# Reading a Sigma Factor's Surface, One Swap at a Time

The target is an RNA polymerase sigma-70 factor of the ECF subfamily, from Cytophagales; the sequence here may be one domain of it. Sigma factors guide bacterial RNA polymerase to the promoters where transcription starts.

Target sequence: MEQHKGDIQLIEDARNGDMTAFRTIVERHEASVAGVVKGILGDTPEAADVGQEVFIRLFESLGKFRGEASLSTYVTRIAINLSLNESKKRKRKFKLFGPLKEGENTSAEESTVDLKEMLYHELHQLDPEFQAVVTLRMIEGYSIQETAVVLEIPVGTVMSRLYRAQKKLKQVIARKEGYE

The binder is a 66-residue minibinder.

Starting design: MEEEIKQIIELYEKSDSETQFKMGLWILIFIFKNKGKSKKELEKALKKLVKNLKENAESVQIIKAQ

Computed backbone of the complex, before any changes:
Amino acid sequence: MEQHKGDIQLIEDARNGDMTAFRTIVERHEASVAGVVKGILGDTPEAADVGQEVFIRLFESLGKFRGEASLSTYVTRIAINLSLNESKKRKRKFKLFGPLKEGENTSAEESTVDLKEMLYHELHQLDPEFQAVVTLRMIEGYSIQETAVVLEIPVGTVMSRLYRAQKKLKQVIARKEGYE
Amino acid sequence: MEEEIKQIIELYEKSDSETQFKMGLWILIFIFKNKGKSKKELEKALKKLVKNLKENAESVQIIKAQ
Repeated sequence: MEQHKGDIQLIEDARNGDMTAFRTIVERHEASVAGVVKGILGDTPEAADVGQEVFIRLFESLGKFRGEASLSTYVTRIAINLSLNESKKRKRKFKLFGPLKEGENTSAEESTVDLKEMLYHELHQLDPEFQAVVTLRMIEGYSIQETAVVLEIPVGTVMSRLYRAQKKLKQVIARKEGYE
Repeated sequence: MEEEIKQIIELYEKSDSETQFKMGLWILIFIFKNKGKSKKELEKALKKLVKNLKENAESVQIIKAQ
């Protein structure tokens, strides 16, 4: 709440053309945006571009922010939406041009056993709706309620999506390692 | 920090094997995300982890009861 109160003043200043105020907003939220975007898109060039686009969209929408949610929630929502749109665009492009670039996606899991690399690879293979919930809940540590607010879905949907995502991860991990 | 770890162990021991696995995933991600952080940052993150593990365990029981 203390950071939220300061953010409200920064937004008002930025609306009035104070670009130093907007730079402060970017600096305060840059790391969390990068975490959310990377959680969905992975460590890719597209993630860096989307991270910058989040703040362009925030700047363009400053007049619409009314403080009903924290600035952090508002920025995170933009980050999720842009990341999911980019993820969808990537999959559509892959379908149109075939699997010529797919070798980067799947074969690495069979040739390398690094628990961290394997886990994050499988997280990035989840469908967008599961990626969003896993990123917010497990990577960024949002509560069930906070996740529901950001994603604009019911609390029950947050619970069921996370449950199914974790079940999918368990099944994939068991198959890949040859464990029963 | 010791209190948080104790709570995690207690929750783990009273949980079924499916919940224990999901706790393991959460703890593993926590370790990767928080590597190299200061003691104070780790304590804050660990308290949040305990809260999230308890919430997840409750939500699993709710879903399985349906």

The site is mostly helical. Leu115, Leu119, Met138, Ile139, Leu162 and Leu169 offer greasy surface, while Arg137, Glu140 and Lys170 add charge. A short loop, Gly141 to Ser143, interrupts the helices.

Two binder helices cover this site. On helix 2, Phe21, Leu25, Trp26, Leu28, Ile29 and Phe32 supply hydrophobic contacts, and Lys33 pairs with the target's Glu140. On helix 3, Asn52 and Glu55 both reach the target's Arg137, while Val60 and Ile63 rest against its Tyr163.

All structures and binding effects here are computed, not measured, so experiments could tell a different story.

## 1. W26Q and V60L

This variant replaces Trp26 on helix 2 with Gln and Val60 on helix 3 with Leu. Predicted affinity decreases sharply, so the starting design remains the best so far. Trp26 had covered the target's Arg137, Met138 and Leu162, and Val60 had touched its Tyr163. With both swaps, the model gives no reliable placement for the binder. Gln is polar and lacks an aromatic ring, which may suit Met138 and Leu162 poorly, but the pair cannot be separated here.

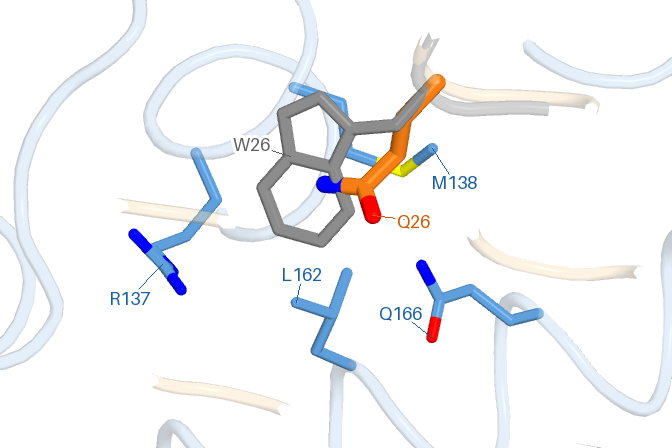
W26Q laid onto the earlier design's pose, near target residues Arg137, Met138, Leu162 and Gln166; old side chain gray, new one orange, target residues blue. Dashes in these pictures mark polar contacts in a single prediction; some don't hold up in repeat predictions, and the text doesn't count them.

## 2. F21W

Here Phe21, on helix 2, becomes Trp. The variant is predicted to bind more tightly, and it becomes the best design so far. Phe21 had rested on the target's Lys170 alone; Trp21 also reaches Leu169 and Ile173. The larger aromatic surface probably helps. Nearby, Leu25 gains contacts with Leu119 and Met138.

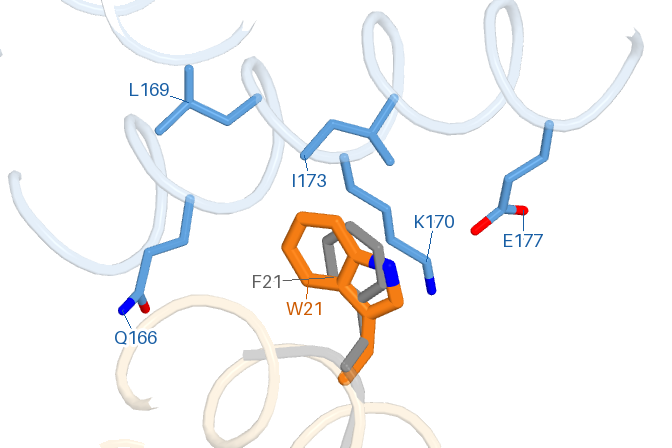
F21W, with target residues Gln166, Leu169, Lys170, Ile173 and Glu177.

## 3. N56S

Asn56 on helix 3 becomes Ser. The swap is computed to be strongly unfavorable, and the Trp21 design is kept. Asn56 makes only marginal contact with the target's Arg137, Leu162 and Gln166, and the Ser variant has no trustworthy modelled interface. Such slight contacts do not explain so large a predicted loss.

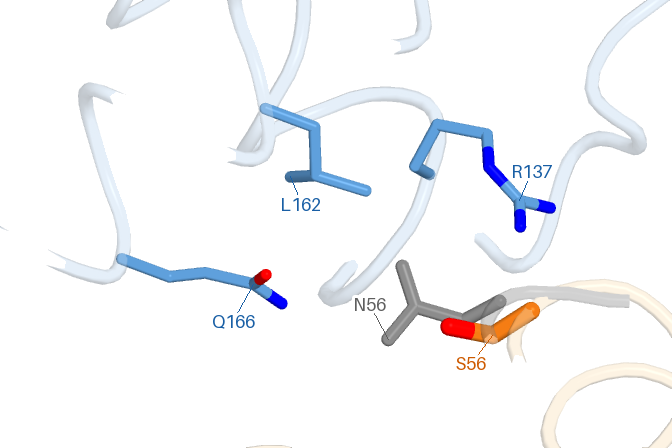
N56S, with target residues Arg137, Leu162 and Gln166.

## 4. W26F and I63V

Trp26 becomes Phe, and Ile63 on helix 3 becomes Val. Predicted affinity is essentially unchanged, so the best design so far stays in place. Phe26 keeps the contact with the target's Met138 but loses those with Arg137 and Leu162. Val63 still meets Met159 and Tyr163, as Ile63 did. Both replacements remain hydrophobic, and Phe remains aromatic, which may be why the pair is tolerated.

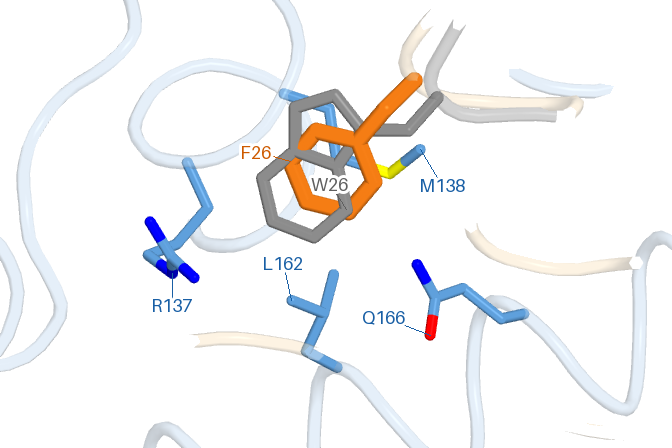
W26F, with target residues Arg137, Met138, Leu162 and Gln166.

## 5. I29F and E55Y

Ile29 on helix 2 becomes Phe, and Glu55 on helix 3 becomes Tyr. Together they are predicted to bind much more weakly, and the variant is dropped. Ile29 had sat against the target's Leu119, Met138 and Ile139. Glu55 had formed a salt bridge with Arg137 and a hydrogen bond to the backbone of Ile144. The model cannot settle on an interface for the variant. Losing Glu55's negative charge is a plausible cause, though this pair alone cannot show which swap matters.

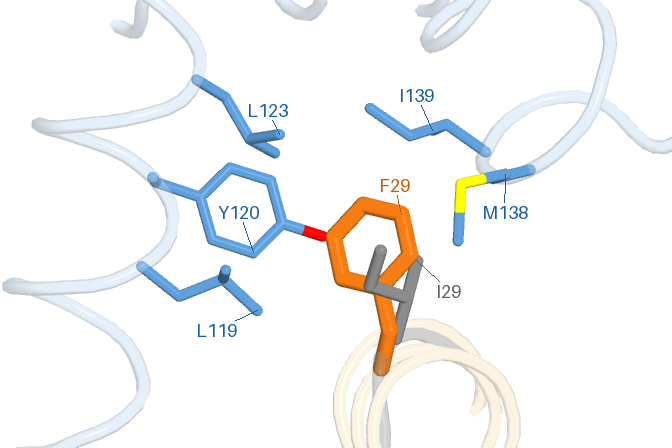
I29F laid onto the earlier design's pose, near target residues Leu119, Tyr120, Leu123, Met138 and Ile139.

## 6. E55M

Now Glu55 changes alone, to Met. Predicted affinity falls steeply, and the best design so far is unchanged. Met is flexible and hydrophobic but uncharged, so it cannot form the salt bridge that Glu55 makes with the target's Arg137. That loss likely contributes, although the variant's own contacts are too uncertain to read.

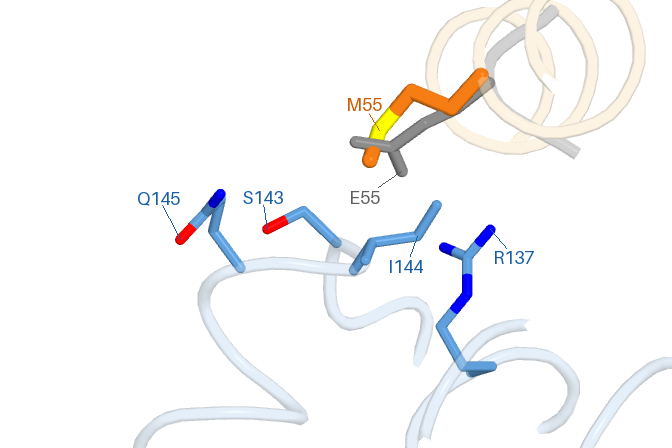
E55M laid onto the earlier design's pose, near target residues Arg137, Ser143, Ile144 and Gln145.

## 7. N52E

Asn52, one turn before Glu55 on helix 3, becomes Glu. The swap is computed to be highly unfavorable and is not carried forward. Asn52 hydrogen-bonds to the target's Arg137 and to the backbone of Gly141. An acid near Arg137 might sound attractive, yet the modelled interface is lost. Glu is longer than Asn and charged, so it may not preserve both hydrogen bonds.

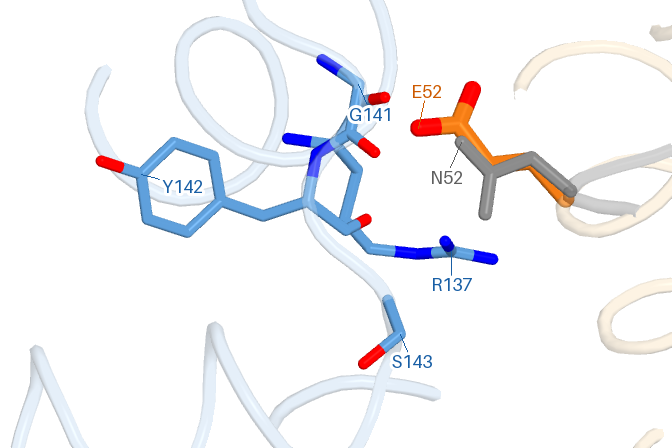
N52E laid onto the earlier design's pose, near target residues Arg137, Gly141, Tyr142 and Ser143.

## 8. K64R

Lys64, near the end of helix 3, becomes Arg. The variant is predicted to bind about as well as before, and the existing best is retained. Lys64 only grazes the target's Tyr163, and Arg64 finds no lasting contact. Both side chains are positively charged, so little changes chemically. Some contacts made by Glu18 and Lys48 also disappear, without a matching predicted cost.

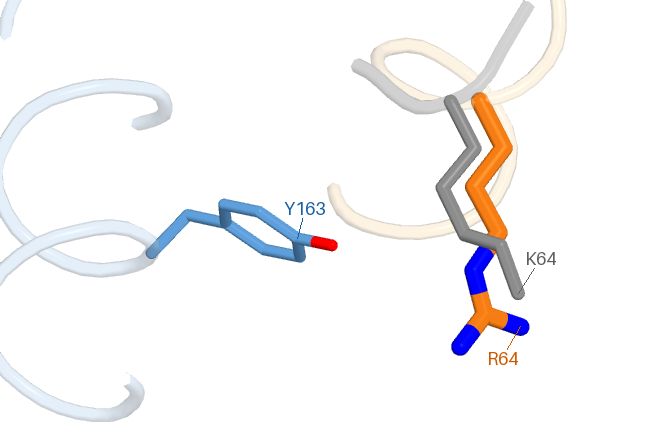
K64R, with target residue Tyr163.

## 9. N52S and I63V

Asn52 becomes Ser, while Ile63 becomes Val. Predicted affinity drops a great deal, leaving the Trp21 design in front. Ser is smaller than Asn and may not span the same hydrogen bonds to the target's Arg137 and Gly141. I63V was tolerated alongside W26F, which turns suspicion toward position 52 without proving it.

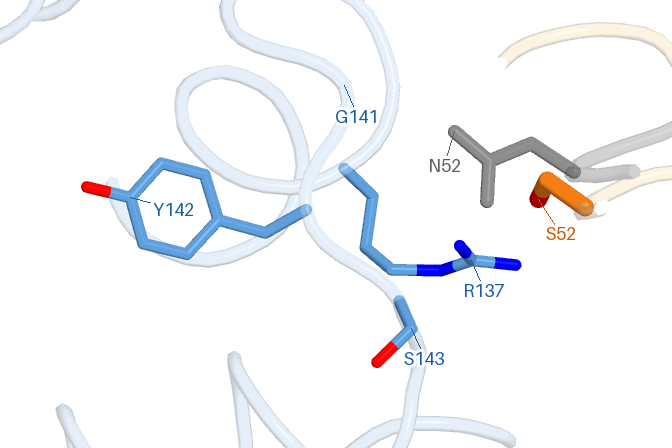
N52S laid onto the earlier design's pose, near target residues Arg137, Gly141, Tyr142 and Ser143.

## 10. W21E and N52D

Trp21 becomes Glu and Asn52 becomes Asp. This pair is computed to be very unfavorable, so neither swap is kept. Glu21 gives up the aromatic surface that covered the target's Leu169, Lys170 and Ile173. Asp52 is close to Asn in size but adds a negative charge. Either change could contribute, and the model offers no dependable interface to help choose.

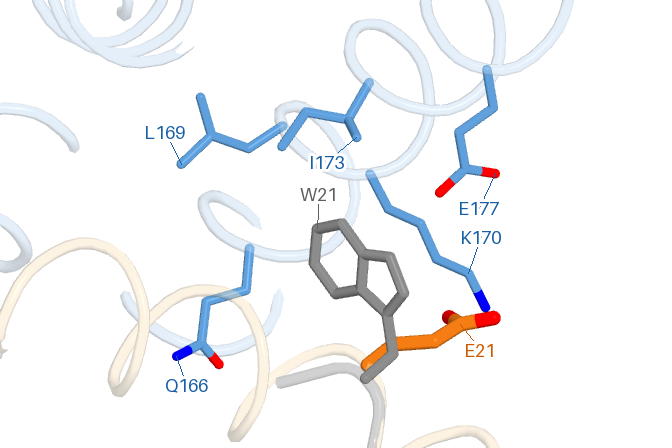
W21E laid onto the earlier design's pose, near target residues Gln166, Leu169, Lys170, Ile173 and Glu177.

## 11. L25F and N52D

Leu25 on helix 2 becomes Phe, again with Asn52 changed to Asp. The variant is predicted to bind far more weakly; the best design so far stands. Leu25 had nestled among the target's Leu119, Met138 and Leu169. Phe is also hydrophobic but bulkier, so it may fit less easily there. N52D is present in both this variant and the previous one, but has not been tried alone.

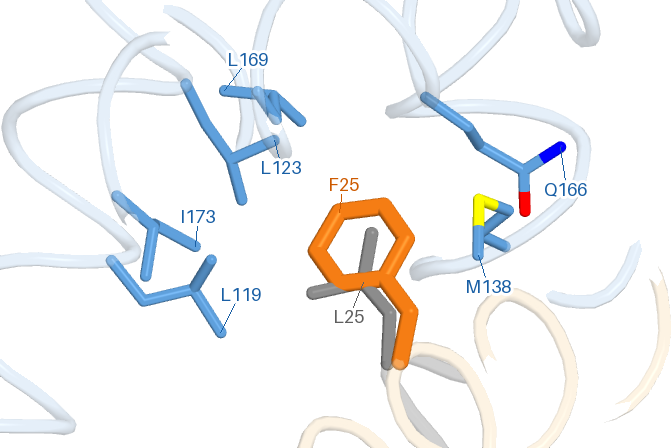
L25F, with target residues Leu119, Leu123, Met138, Gln166, Leu169 and Ile173.

## 12. E55Y

This variant carries E55Y without I29F. Predicted affinity again decreases severely, and Glu55 is retained. Tyr can hydrogen-bond but has no negative charge to pair with the target's Arg137, a likely part of the problem. The single swap is enough for a large predicted loss, so the effect of I29F in the earlier pair remains unknown.

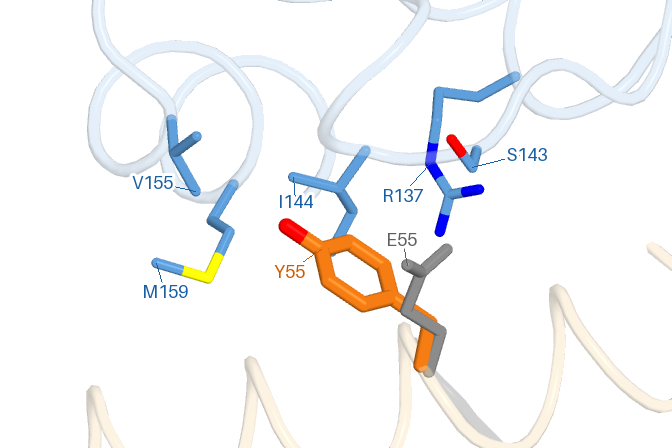
E55Y laid onto the earlier design's pose, near target residues Arg137, Ser143, Ile144, Val155 and Met159.

## 13. W26V

Trp26 becomes Val. On its own, the swap is computed to be markedly unfavorable, and the best design so far keeps its Trp. Val is hydrophobic but much smaller, and has no ring to cover the target's Arg137, Met138 and Leu162. Since Phe was tolerated here alongside I63V, a large aromatic side chain seems to matter more than greasiness alone.

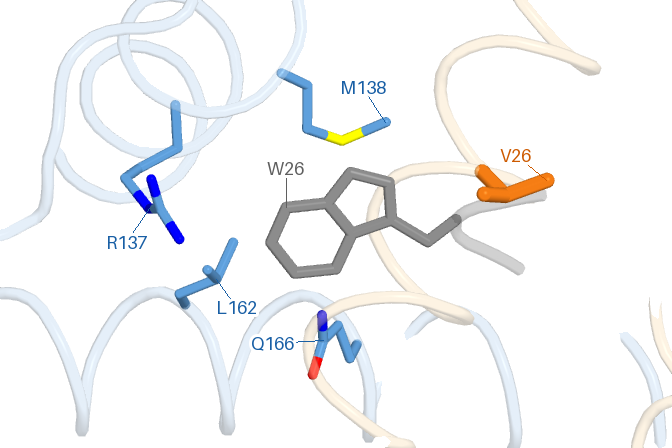
W26V, with target residues Arg137, Met138, Leu162 and Gln166.

## 14. W21F and K22D

Trp21 returns to Phe, and neighboring Lys22 becomes Asp. The pair is predicted to bind more tightly and becomes the new best design so far. Phe21 keeps contact with the target's Lys170 and Ile173 but gives up Leu169. Lys22 had touched Tyr163 and Gln166; Asp22 instead forms a salt bridge with Lys170. Trading a positive charge for a negative one beside Lys170 probably helps. Trp26 and Asn56 also gain hydrogen bonds to Gln166.

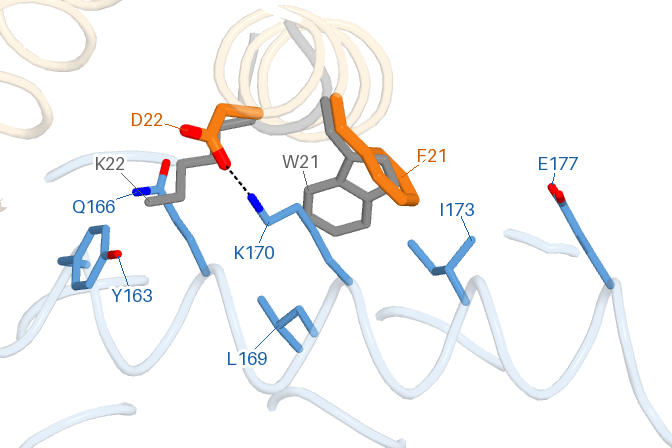
W21F and K22D, with target residues Tyr163, Gln166, Leu169, Lys170, Ile173 and Glu177.

## 15. L25F and E55K

Leu25 becomes Phe, and Glu55 becomes Lys. Predicted affinity collapses, and the Phe21/Asp22 design is kept. Lys55 puts a positive charge where Glu55 had paired with the target's Arg137, so repulsion is a reasonable suspicion. L25F appears in company once more, and its own effect stays unresolved.

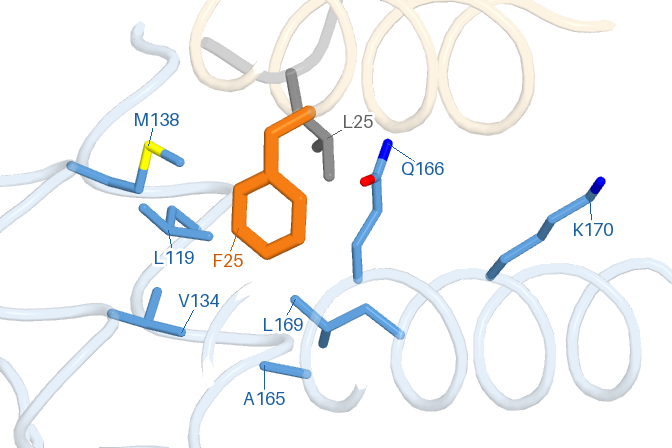
L25F, with target residues Leu119, Val134, Met138, Ala165, Gln166, Leu169 and Lys170.

## 16. N52W and E55Q

Asn52 becomes Trp and Glu55 becomes Gln. The variant is computed to be extremely unfavorable and is set aside. Trp is far bulkier than Asn, while Gln resembles Glu in size but lacks its charge. Either could disturb the contacts with the target's Arg137, and the pair cannot divide the blame.

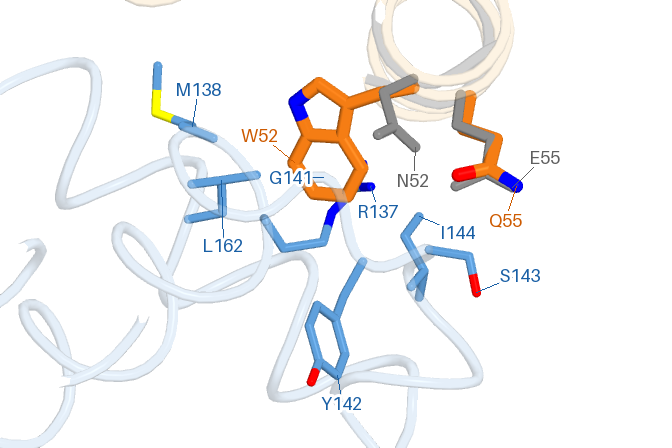
N52W and E55Q laid onto the earlier design's pose, near target residues Arg137, Met138, Gly141, Tyr142, Ser143, Ile144 and Leu162.

## The best design overall

The best design is the one with Phe21 and Asp22, and its predicted gain over the starting design is large. Because position 21 has returned to Phe, the two sequences differ only by K22D. With Phe21 in place, that one swap accounts for the whole predicted improvement. In the final model, both Asp22 and Glu18 form salt bridges with the target's Lys170.

Final design: MEEEIKQIIELYEKSDSETQFDMGLWILIFIFKNKGKSKKELEKALKKLVKNLKENAESVQIIKAQ

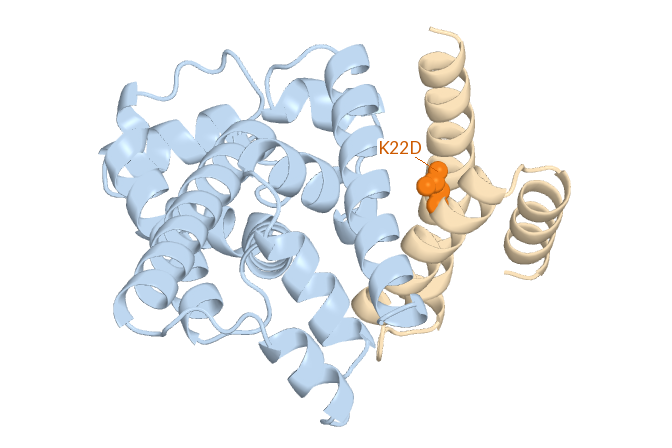
The whole final complex, with the target pale blue, the binder pale orange, and the side chains that differ from the start shown as orange spheres.

## What this target wants from a binder

The predictions favor negative charge facing the target's Lys170: Asp at position 22, with Glu18 nearby. Position 21 suits an aromatic side chain. Trp beats Phe when Lys22 is present, but Phe works well beside Asp22, and Trp with Asp22 is untried.

Position 26 favors a large aromatic over Met138. Val is predicted to be costly, Phe is tolerated alongside I63V, and Gln fails in company with V60L. Around it, Leu25, Leu28, Ile29 and Phe32 form the hydrophobic face of helix 2. Phe at 25 or 29 appears only in losing pairs, so its own effect is unclear.

On helix 3, the predictions favor keeping Glu55, whose negative charge meets Arg137. Met and Tyr each do badly alone, and Lys and Gln do badly in pairs. Asn52 also looks hard to replace: Glu fails alone, while Ser, Asp and Trp fail in combinations. Asn56 is best left alone too, though its contacts only partly suggest why.

There is more freedom at the end of the helix. Val at 63 is tolerated in one pair, and Arg at 64 changes little. For this site, the predictions favor hydrophobic and aromatic cover on helix 2, acids placed to meet Lys170 and Arg137, and caution with the polar residues of helix 3.